Shaping a nanobody against a Chitinimonas Hpt domain protein

The target is an Hpt domain-containing protein from Chitinimonas, and the sequence used here may be just one domain of it. The site consists of two helical stretches and the loop that joins them.

Target sequence: MMDLHGNTTEFQERLLATFWREAQGHIDAMTPLLAWLEPAASGDNQVRALERLFREAHGLKGAAQVVDRPEIAAQSRQLERLVMSVRQCEQPITSAQAAALIDAVAATQHAVLRDKQG

The binder is a nanobody, a single antibody domain whose framework carries three variable loops, CDR1, CDR2 and CDR3.

Starting sequence: EVQLVESGGGLVQPGGSLRLSCAASGVISSSADAGWFRQAPGKGREFVATHLRSGGRVRTNYADSVKGRFTISRDNAGNSVYLQMNSLRAEDTAVYYCLFMQPSPSDPGDIDPYWGQGTQVTVSS

Predicted starting complex, target first:
Amino acid sequence: MMDLHGNTTEFQERLLATFWREAQGHIDAMTPLLAWLEPAASGDNQVRALERLFREAHGLKGAAQVVDRPEIAAQSRQLERLVMSVRQCEQPITSAQAAALIDAVAATQHAVLRDKQG
Amino acid sequence: EVQLVESGGGLVQPGGSLRLSCAASGVISSSADAGWFRQAPGKGREFVATHLRSGGRVRTNYADSVKGRFTISRDNAGNSVYLQMNSLRAEDTAVYYCLFMQPSPSDPGDIDPYWGQGTQVTVSS
Repeated sequence: MMDLHGNTTEFQERLLATFWREAQGHIDAMTPLLAWLEPAASGDNQVRALERLFREAHGLKGAAQVVDRPEIAAQSRQLERLVMSVRQCEQPITSAQAAALIDAVAATQHAVLRDKQG
Repeated sequence: EVQLVESGGGLVQPGGSLRLSCAASGVISSSADAGWFRQAPGKGREFVATHLRSGGRVRTNYADSVKGRFTISRDNAGNSVYLQMNSLRAEDTAVYYCLFMQPSPSDPGDIDPYWGQGTQVTVSS
């Protein structure tokens, strides 16, 4: 059942394995959304894509916090905040905002890949 | 379930042309948007072009690296999307994936992506 060393280590390994699967799912879900971040893509599906990107960033941030992965949590939080600021603006997304979102997604993806390899 | 089949890839010399096709089966919403991505060896999947039908007006967008050379189009029914690739360069070598995105039937505030399996384009002397 539980012992202090084996059970704790086994639990941490299972928690991390679950985290890596969830993190990969979040990262994969972000990729198609990039097609809709351009200013020319404005419309209902861009709104849906930004909402989905917010949810993926929010979920990844929460999962990273649970397993104490602060770099991933920080990149996810930055992406989450940037998406929120774009969503709150009543004007069409600008080229600068689109570039910033694309960079933030890439930074989040790279943080996951670096940490997993680590 | 939506299934996508790409075709039209192949080997071509620099300066040549290819036309990619992607046929969707299953239920495609009138609000579905389509696009093309590509993935070169050792790189991430990158955006190439979109054909947006959502919102009732057709809009197209292209990555800077392909503007003026590639043209995305779609049949009137909207179930097939095409990518005309002219003036091909070695750096266009990649697997090309078509994408449809549409509002989720089970959660209208969400969006469902559907990818094809990809078609290889190789630009080589």

Residues are numbered sequentially along each chain, not by an antibody scheme. On the target, the first helical stretch presents T31, P32, L33, A35 and W36, the loop contributes E38 and A40 through G43, and the second stretch supplies D44, N45, R48, A49, E51, R52 and R55.

Every structure and outcome here is a computational prediction, and none comes from an assay. Each step makes one or more swaps in the binder and compares the result with the working design, the best one so far.

Step 1. Problem: What happens with L52G+I111L, in CDR2 and CDR3? Solution: The pair is computed to be strongly unfavorable and is dropped. In the starting design, binder L52 rests against target W36 and A41, while binder I111 lies against target N45 and R48 and hydrogen bonds through its backbone to target R52. Glycine removes a side chain and leucine moves a branch point, so either could loosen the fit. The variant has no reliable placement on the target to show which matters.

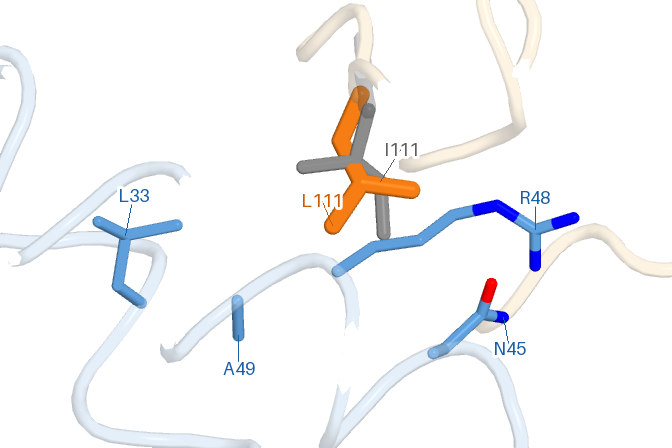
I111L is shown near target L33, N45, R48 and A49, with the old side chain in gray, the new one in orange and target residues in blue. Each close-up shows one of several predicted models, with close polar atoms joined by dashes; the discussion ignores those that don't recur across predictions.

Step 2. Problem: How does R59G+I111A, in the same two loops, fare? Solution: It is computed to be highly unfavorable, so the starting design stays. Glycine cannot supply the side-chain hydrogen bond from binder R59 to the backbone of target S42, and alanine offers target N45 and R48 less surface than isoleucine does. Either loss may explain why no dependable complex emerges.

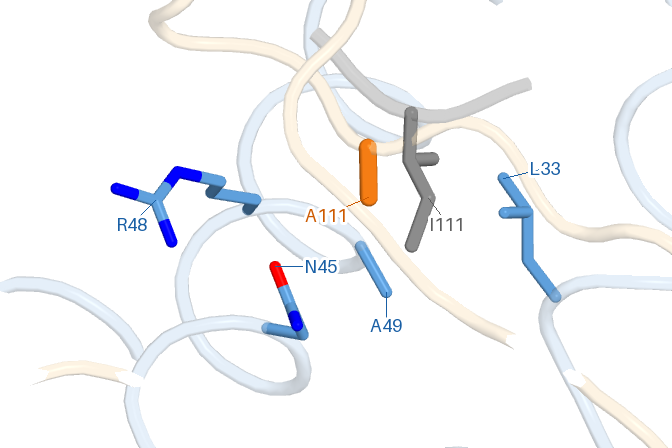
I111A is shown with target L33, N45, R48 and A49.

Step 3. Problem: What does the CDR2 swap L52Y do by itself? Solution: Tyrosine is computed to be strongly unfavorable and is not kept. The binder can no longer be placed with confidence. A likely reading is that the space leucine occupies beside target W36 and A41 suits a compact aliphatic group better than a large, rigid ring.

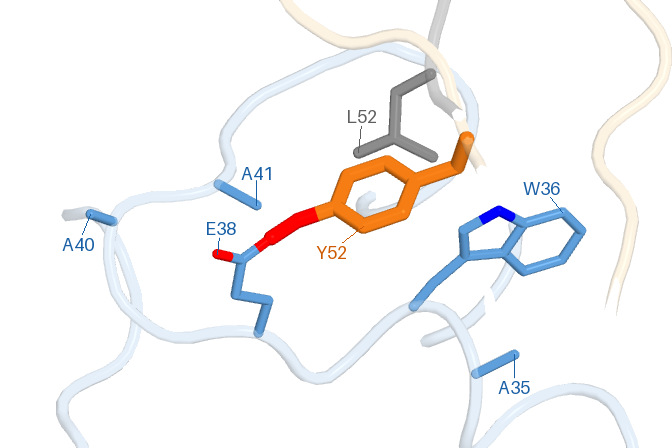
L52Y appears among target A35, W36, E38, A40 and A41.

Step 4. Problem: What is the effect of R57S in CDR2? Solution: This swap is computed to be about neutral, and the working design keeps R57. Neither arginine nor serine makes lasting contact with the target, which probably explains the indifference. Elsewhere, binder W115 gains a contact with target T31, to no clear benefit.

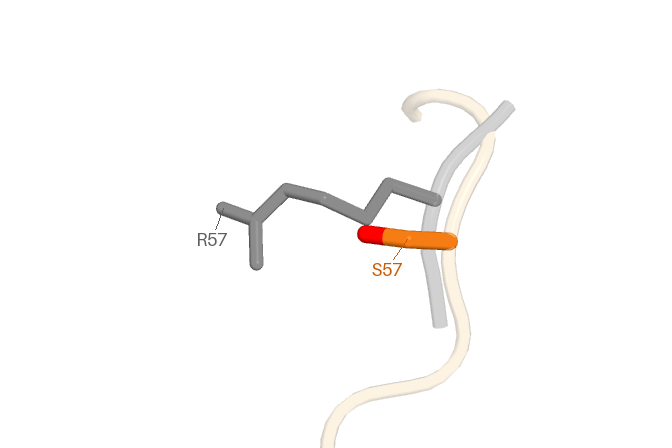
R57S is shown with no target residue close enough to be drawn.

Step 5. Problem: What about L52R+R57S, both in CDR2? Solution: Together they are computed to be very unfavorable and are discarded, with no trustworthy placement. Because R57S alone changes little, suspicion falls on L52R. A long, charged side chain seems a poor substitute for leucine against the nonpolar surfaces of target W36 and A41.

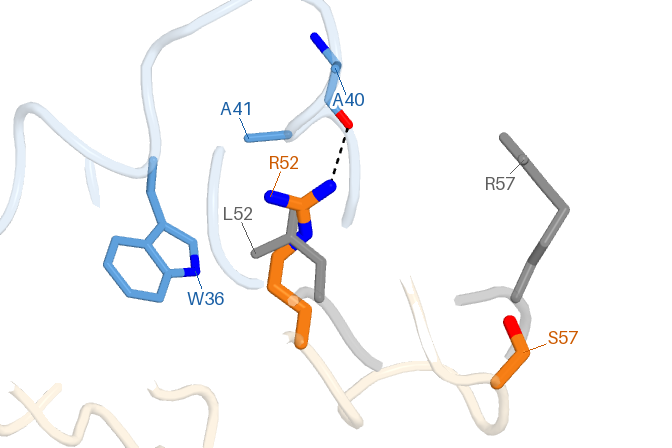
L52R+R57S is shown with target W36, A40 and A41.

Step 6. Problem: How does the design respond to T50I+P113I, in CDR2 and CDR3? Solution: The pair is computed to be favorable and enters the working design. Binder T50 contacts target A35, whereas I50 reaches target W36 as well. Binder I113 keeps proline's contact with target P32. Meanwhile, binder S54 and M101 gain contact with target N45, and binder L99 and M101 lose target P32. Trading threonine's hydroxyl for more hydrocarbon plausibly suits this nonpolar patch, but neither swap is tested alone.

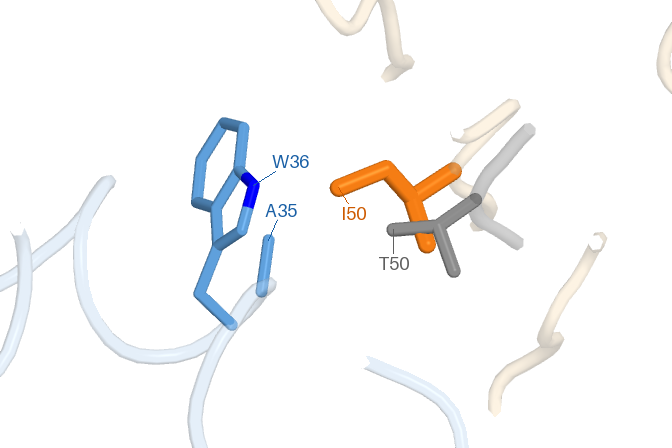
T50I is shown beside target A35 and W36.

Step 7. Problem: What follows from reversing a CDR2 charge with R59E? Solution: The reversal is computed to be unfavorable, and arginine stays. In the working design, binder R59 hydrogen bonds to the backbone of target A40 and S42, while E59 only grazes A40. Binder M101 also loses target N45. Arginine can donate hydrogen bonds to backbone carbonyls and glutamate cannot, which probably accounts for the decline.

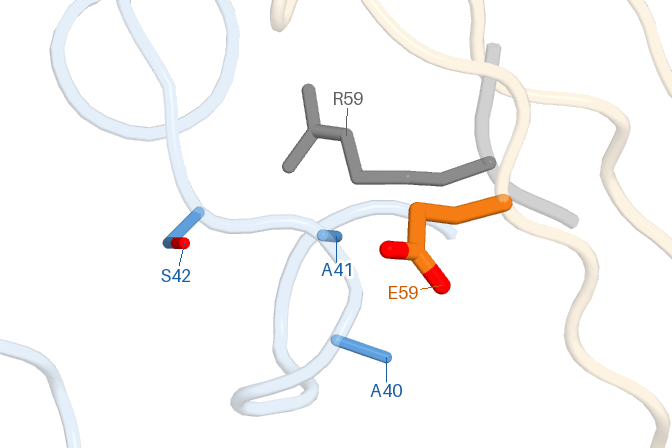
R59E appears alongside target A40, A41 and S42.

Step 8. Problem: What does P103L do in CDR3? Solution: Leucine is computed to be favorable and is carried forward. It retains proline's contact with target R48 and adds target W36, and the binder shifts. Binder R45 and R59 form salt bridges with target D28 and E38 respectively, and binder S54 hydrogen bonds to target N45. In exchange, binder D33 loses its packing against target W36 and its hydrogen bond to N45, and binder F37 leaves target A35. The gain could reflect the added nonpolar contact, the new position or both.

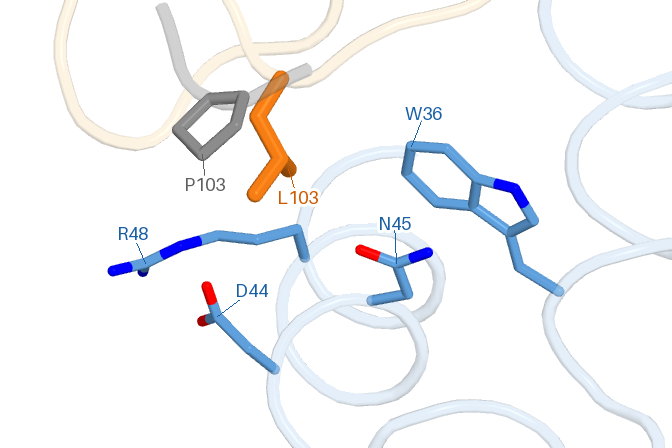
P103L is shown with target W36, D44, N45 and R48.

Step 9. Problem: How does the CDR3 pair L99Q+G109R turn out? Solution: Computed to be strongly unfavorable, it is set aside without a credible model of the complex. Binder L99 normally lies against target P32, and binder G109 just brushes target R48, E51 and R55. Glutamine brings a polar group to a nonpolar contact, while arginine adds bulk and positive charge near target arginines. Either could be responsible.

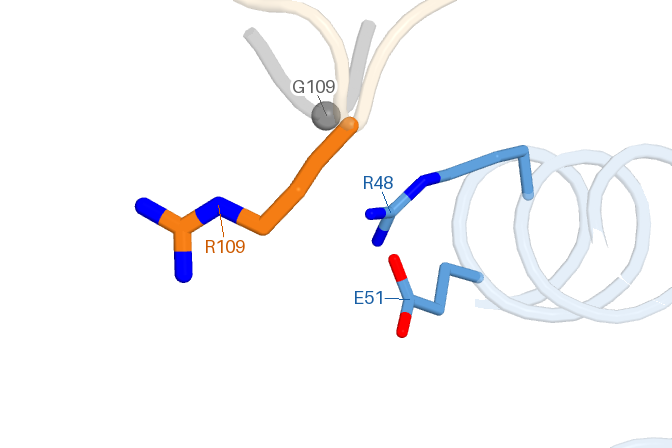
G109R is shown near target R48 and E51, with the variant laid onto the earlier design's pose.

Step 10. Problem: What comes of M101G in CDR3? Solution: The swap is computed to be favorable and joins the working design. Methionine contacts target P32 and W36, whereas glycine only skims W36 and N45. The binder shifts again: its D33 regains packing with target W36 and the hydrogen bond to N45, and its F37 returns to target A35. The salt bridges and hydrogen bond gained in step 8 disappear. Removing a side chain may help here by giving its neighbors room to settle.

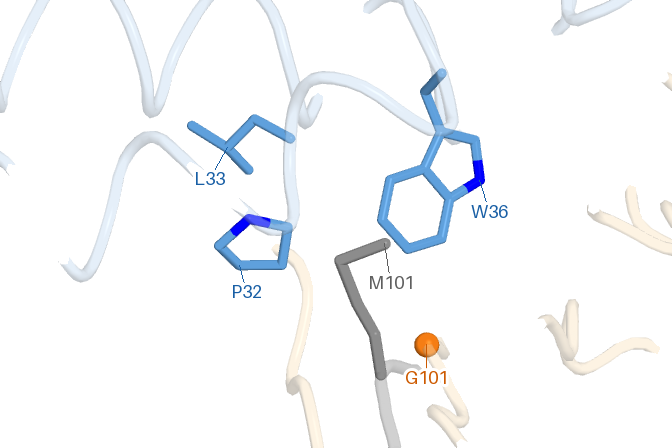
M101G appears next to target P32, L33 and W36.

Step 11. Problem: Where does S54D, in CDR2, leave the design? Solution: The result is computed to be essentially unchanged, so serine remains. Binder S54 hardly reaches target N45, while D54 presses against target D44 and N45 and hydrogen bonds to their backbone. It also brings a negative charge close to that of D44, and the repulsion may cancel the benefit.

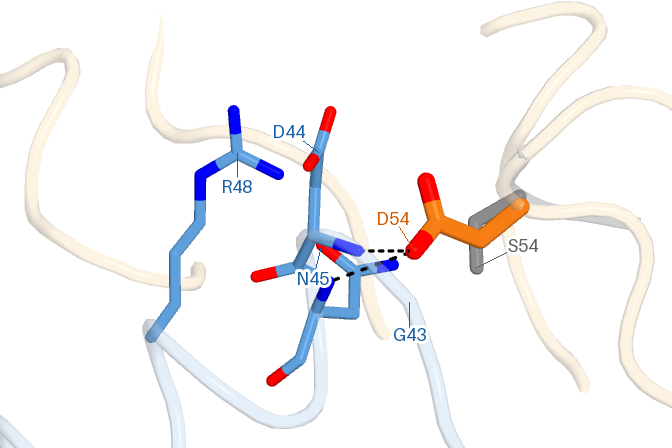
S54D is shown with target G43, D44, N45 and R48.

Step 12. Problem: What is the result of D33H+L52M, in CDR1 and CDR2? Solution: This combination is computed to be highly unfavorable and is rejected. Binder D33 hydrogen bonds to target W36 and N45, and binder L52 now contacts target A41. A bulkier histidine could disrupt those bonds, or a longer methionine could fit poorly by the loop. The variant's placement is too uncertain to say.

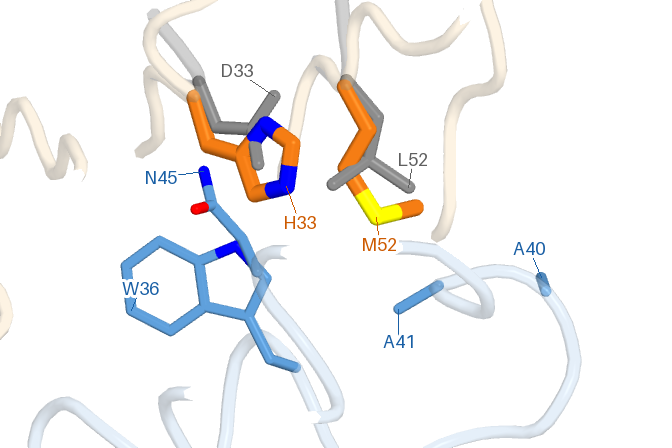
D33H+L52M is shown near target W36, A40, A41 and N45, with the variant overlaid on the earlier design's pose.

Step 13. Problem: How do the neighboring CDR3 swaps D110S+I111F perform? Solution: They are computed to be unfavorable, and neither is kept. Serine gives up the salt bridges from binder D110 to target R52 and R55. Phenylalanine preserves isoleucine's contacts with target W36, N45 and R48, adding A49 and a backbone hydrogen bond to R52. Binder S54 gains target N45, but binder N61 loses target A40 and binder P108 loses its hydrogen bond to target R48. The lost charge pairing may outweigh the extra packing, though the swaps are not separated.

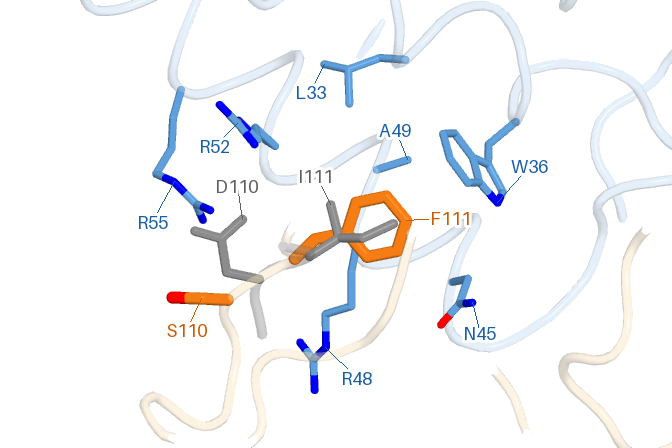
D110S+I111F appears among target L33, W36, N45, R48, A49, R52 and R55.

Step 14. Problem: What happens with I50V+D110E, in CDR2 and CDR3? Solution: Although chemically conservative, the pair is computed to be unfavorable and is dropped. The shorter binder V50 holds target A35 but loses W36, while binder E110 still pairs with target R52 and R55. Binder L99 also loses target W36, and the bond from binder P108 to target R48 breaks. New contacts from binder R45 and F47 to target T31 and L34 do not appear to compensate. Side-chain length may matter at either swapped position.

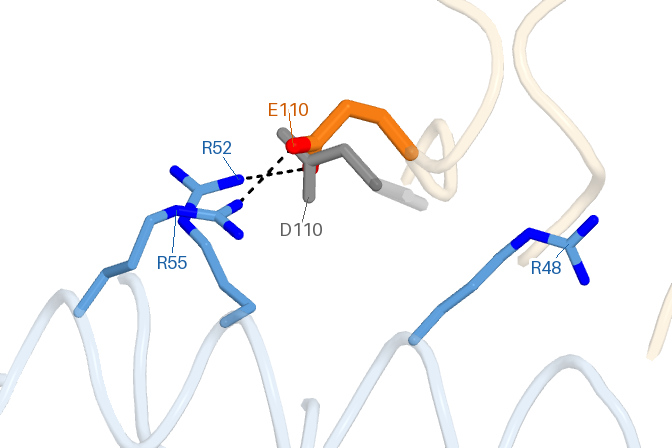
D110E is shown with target R48, R52 and R55.

Step 15. Problem: What does P108V do in CDR3? Solution: Valine is computed to be strongly unfavorable, so proline stays. The backbone of binder P108 hydrogen bonds to target R48, but the variant sits differently on the target, with V108 only glancing off target R52. Proline's ring restricts the backbone and may hold the loop in the shape that this bond needs.

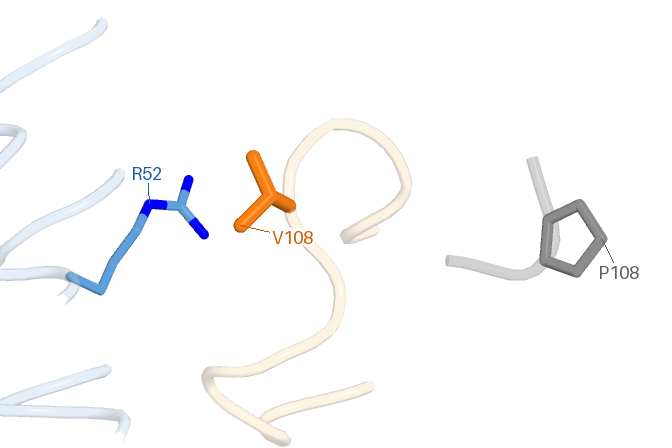
P108V is shown near target R52, with the old binder laid onto the new pose.

Step 16. Problem: How does L99D+L103I, also in CDR3, fare? Solution: It is computed to be very unfavorable and is not adopted, giving no dependable complex. In the working design, binder L99 nestles against target P32 and W36, and binder L103 against target R48. Burying aspartate's charge against those rings is probably costly, in line with the earlier variant containing L99Q. In both cases, however, a second swap could share the blame.

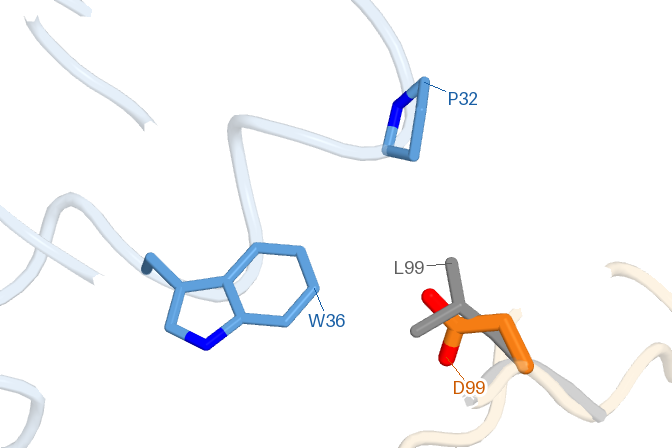
L99D is shown beside target P32 and W36, with the variant superimposed on the earlier design's pose.

Step 17. Problem: What is the effect of D33L in CDR1? Solution: This swap alone is computed to be strongly unfavorable, and aspartate is retained. Leucine's side chain cannot make the hydrogen bonds that binder D33 forms with target W36 and N45, and the variant finds no convincing placement. Tryptophan has a polar ring NH as well as a greasy face, and this position seems to need an acceptor for it.

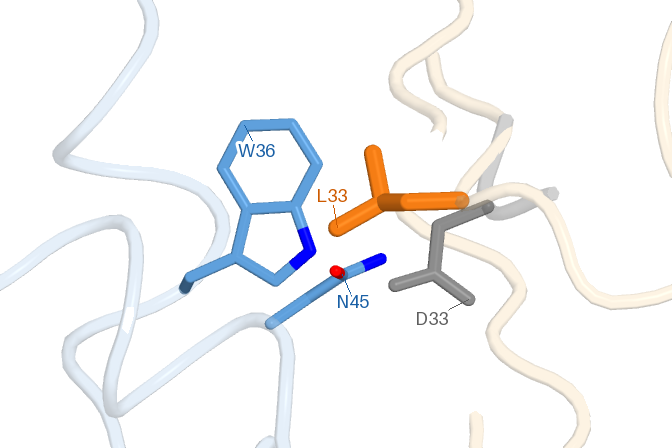
D33L appears with target W36 and N45, with the variant laid onto the earlier design's pose.

Step 18. Problem: What comes of L52V+L103P, in CDR2 and CDR3? Solution: The pair is computed to be favorable and is kept. Binder V52 maintains the contact with target A41, and the restored P103 maintains the one with target R48. Binder S31 gains a backbone hydrogen bond to target N45, binder D33 now also packs against N45, and binder I113 loses target W36. Smaller side chains may let CDR1 sit closer. Binder L103 no longer reaches target W36 by this stage, so its earlier advantage may have lapsed, but neither swap can be credited alone.

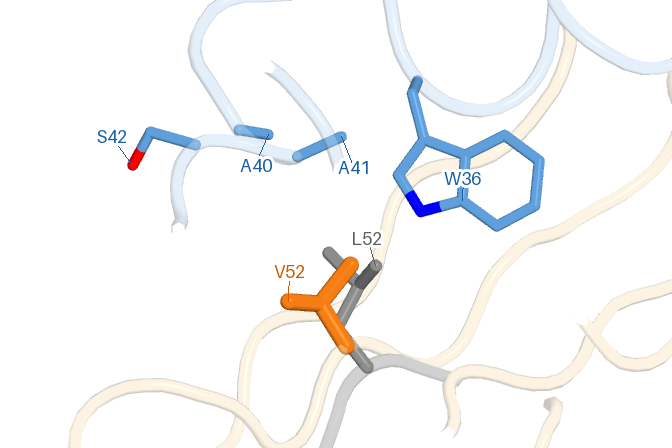
L52V is shown with target W36, A40, A41 and S42.

This working design is the best overall. It differs from the start by T50I+L52V+M101G+P113I, is computed to be far more favorable, and has a confidently predicted interface.

Final sequence: EVQLVESGGGLVQPGGSLRLSCAASGVISSSADAGWFRQAPGKGREFVAIHVRSGGRVRTNYADSVKGRFTISRDNAGNSVYLQMNSLRAEDTAVYYCLFGQPSPSDPGDIDIYWGQGTQVTVSS

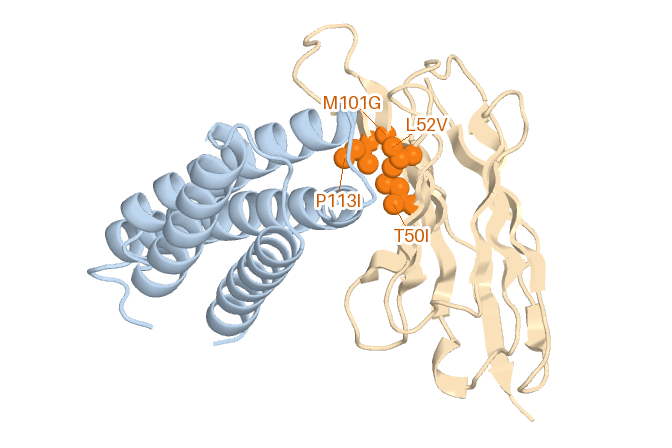
The whole final complex is shown with the target in pale blue, the binder in pale orange and the side chains that differ from the start as orange spheres.

So what does this target want from a binder? The predictions favor nonpolar cover over target P32, A35 and W36, supplied by binder F37, F47, I50, L99, I113 and W115, with glycine at binder position 101 apparently leaving room. Beside target A41, they favor a compact, branched aliphatic side chain at binder position 52.

Around that patch, they favor specific polar partners: binder D33 for target W36 and N45, binder R59 for the target loop's backbone, and binder D110 for target R52 and R55. The backbones of binder S31 and P108 bond to target N45 and R48 respectively, while binder P103 and I111 lie along target R48.

The clearest things to avoid in the binder are a large ring or a positive charge at 52, a purely nonpolar side chain at 33, an acid at 59 and valine in place of proline at 108. Paired swaps also caution, less firmly, against polar groups at 99, a shorter side chain at 50 and changes to D110 or I111.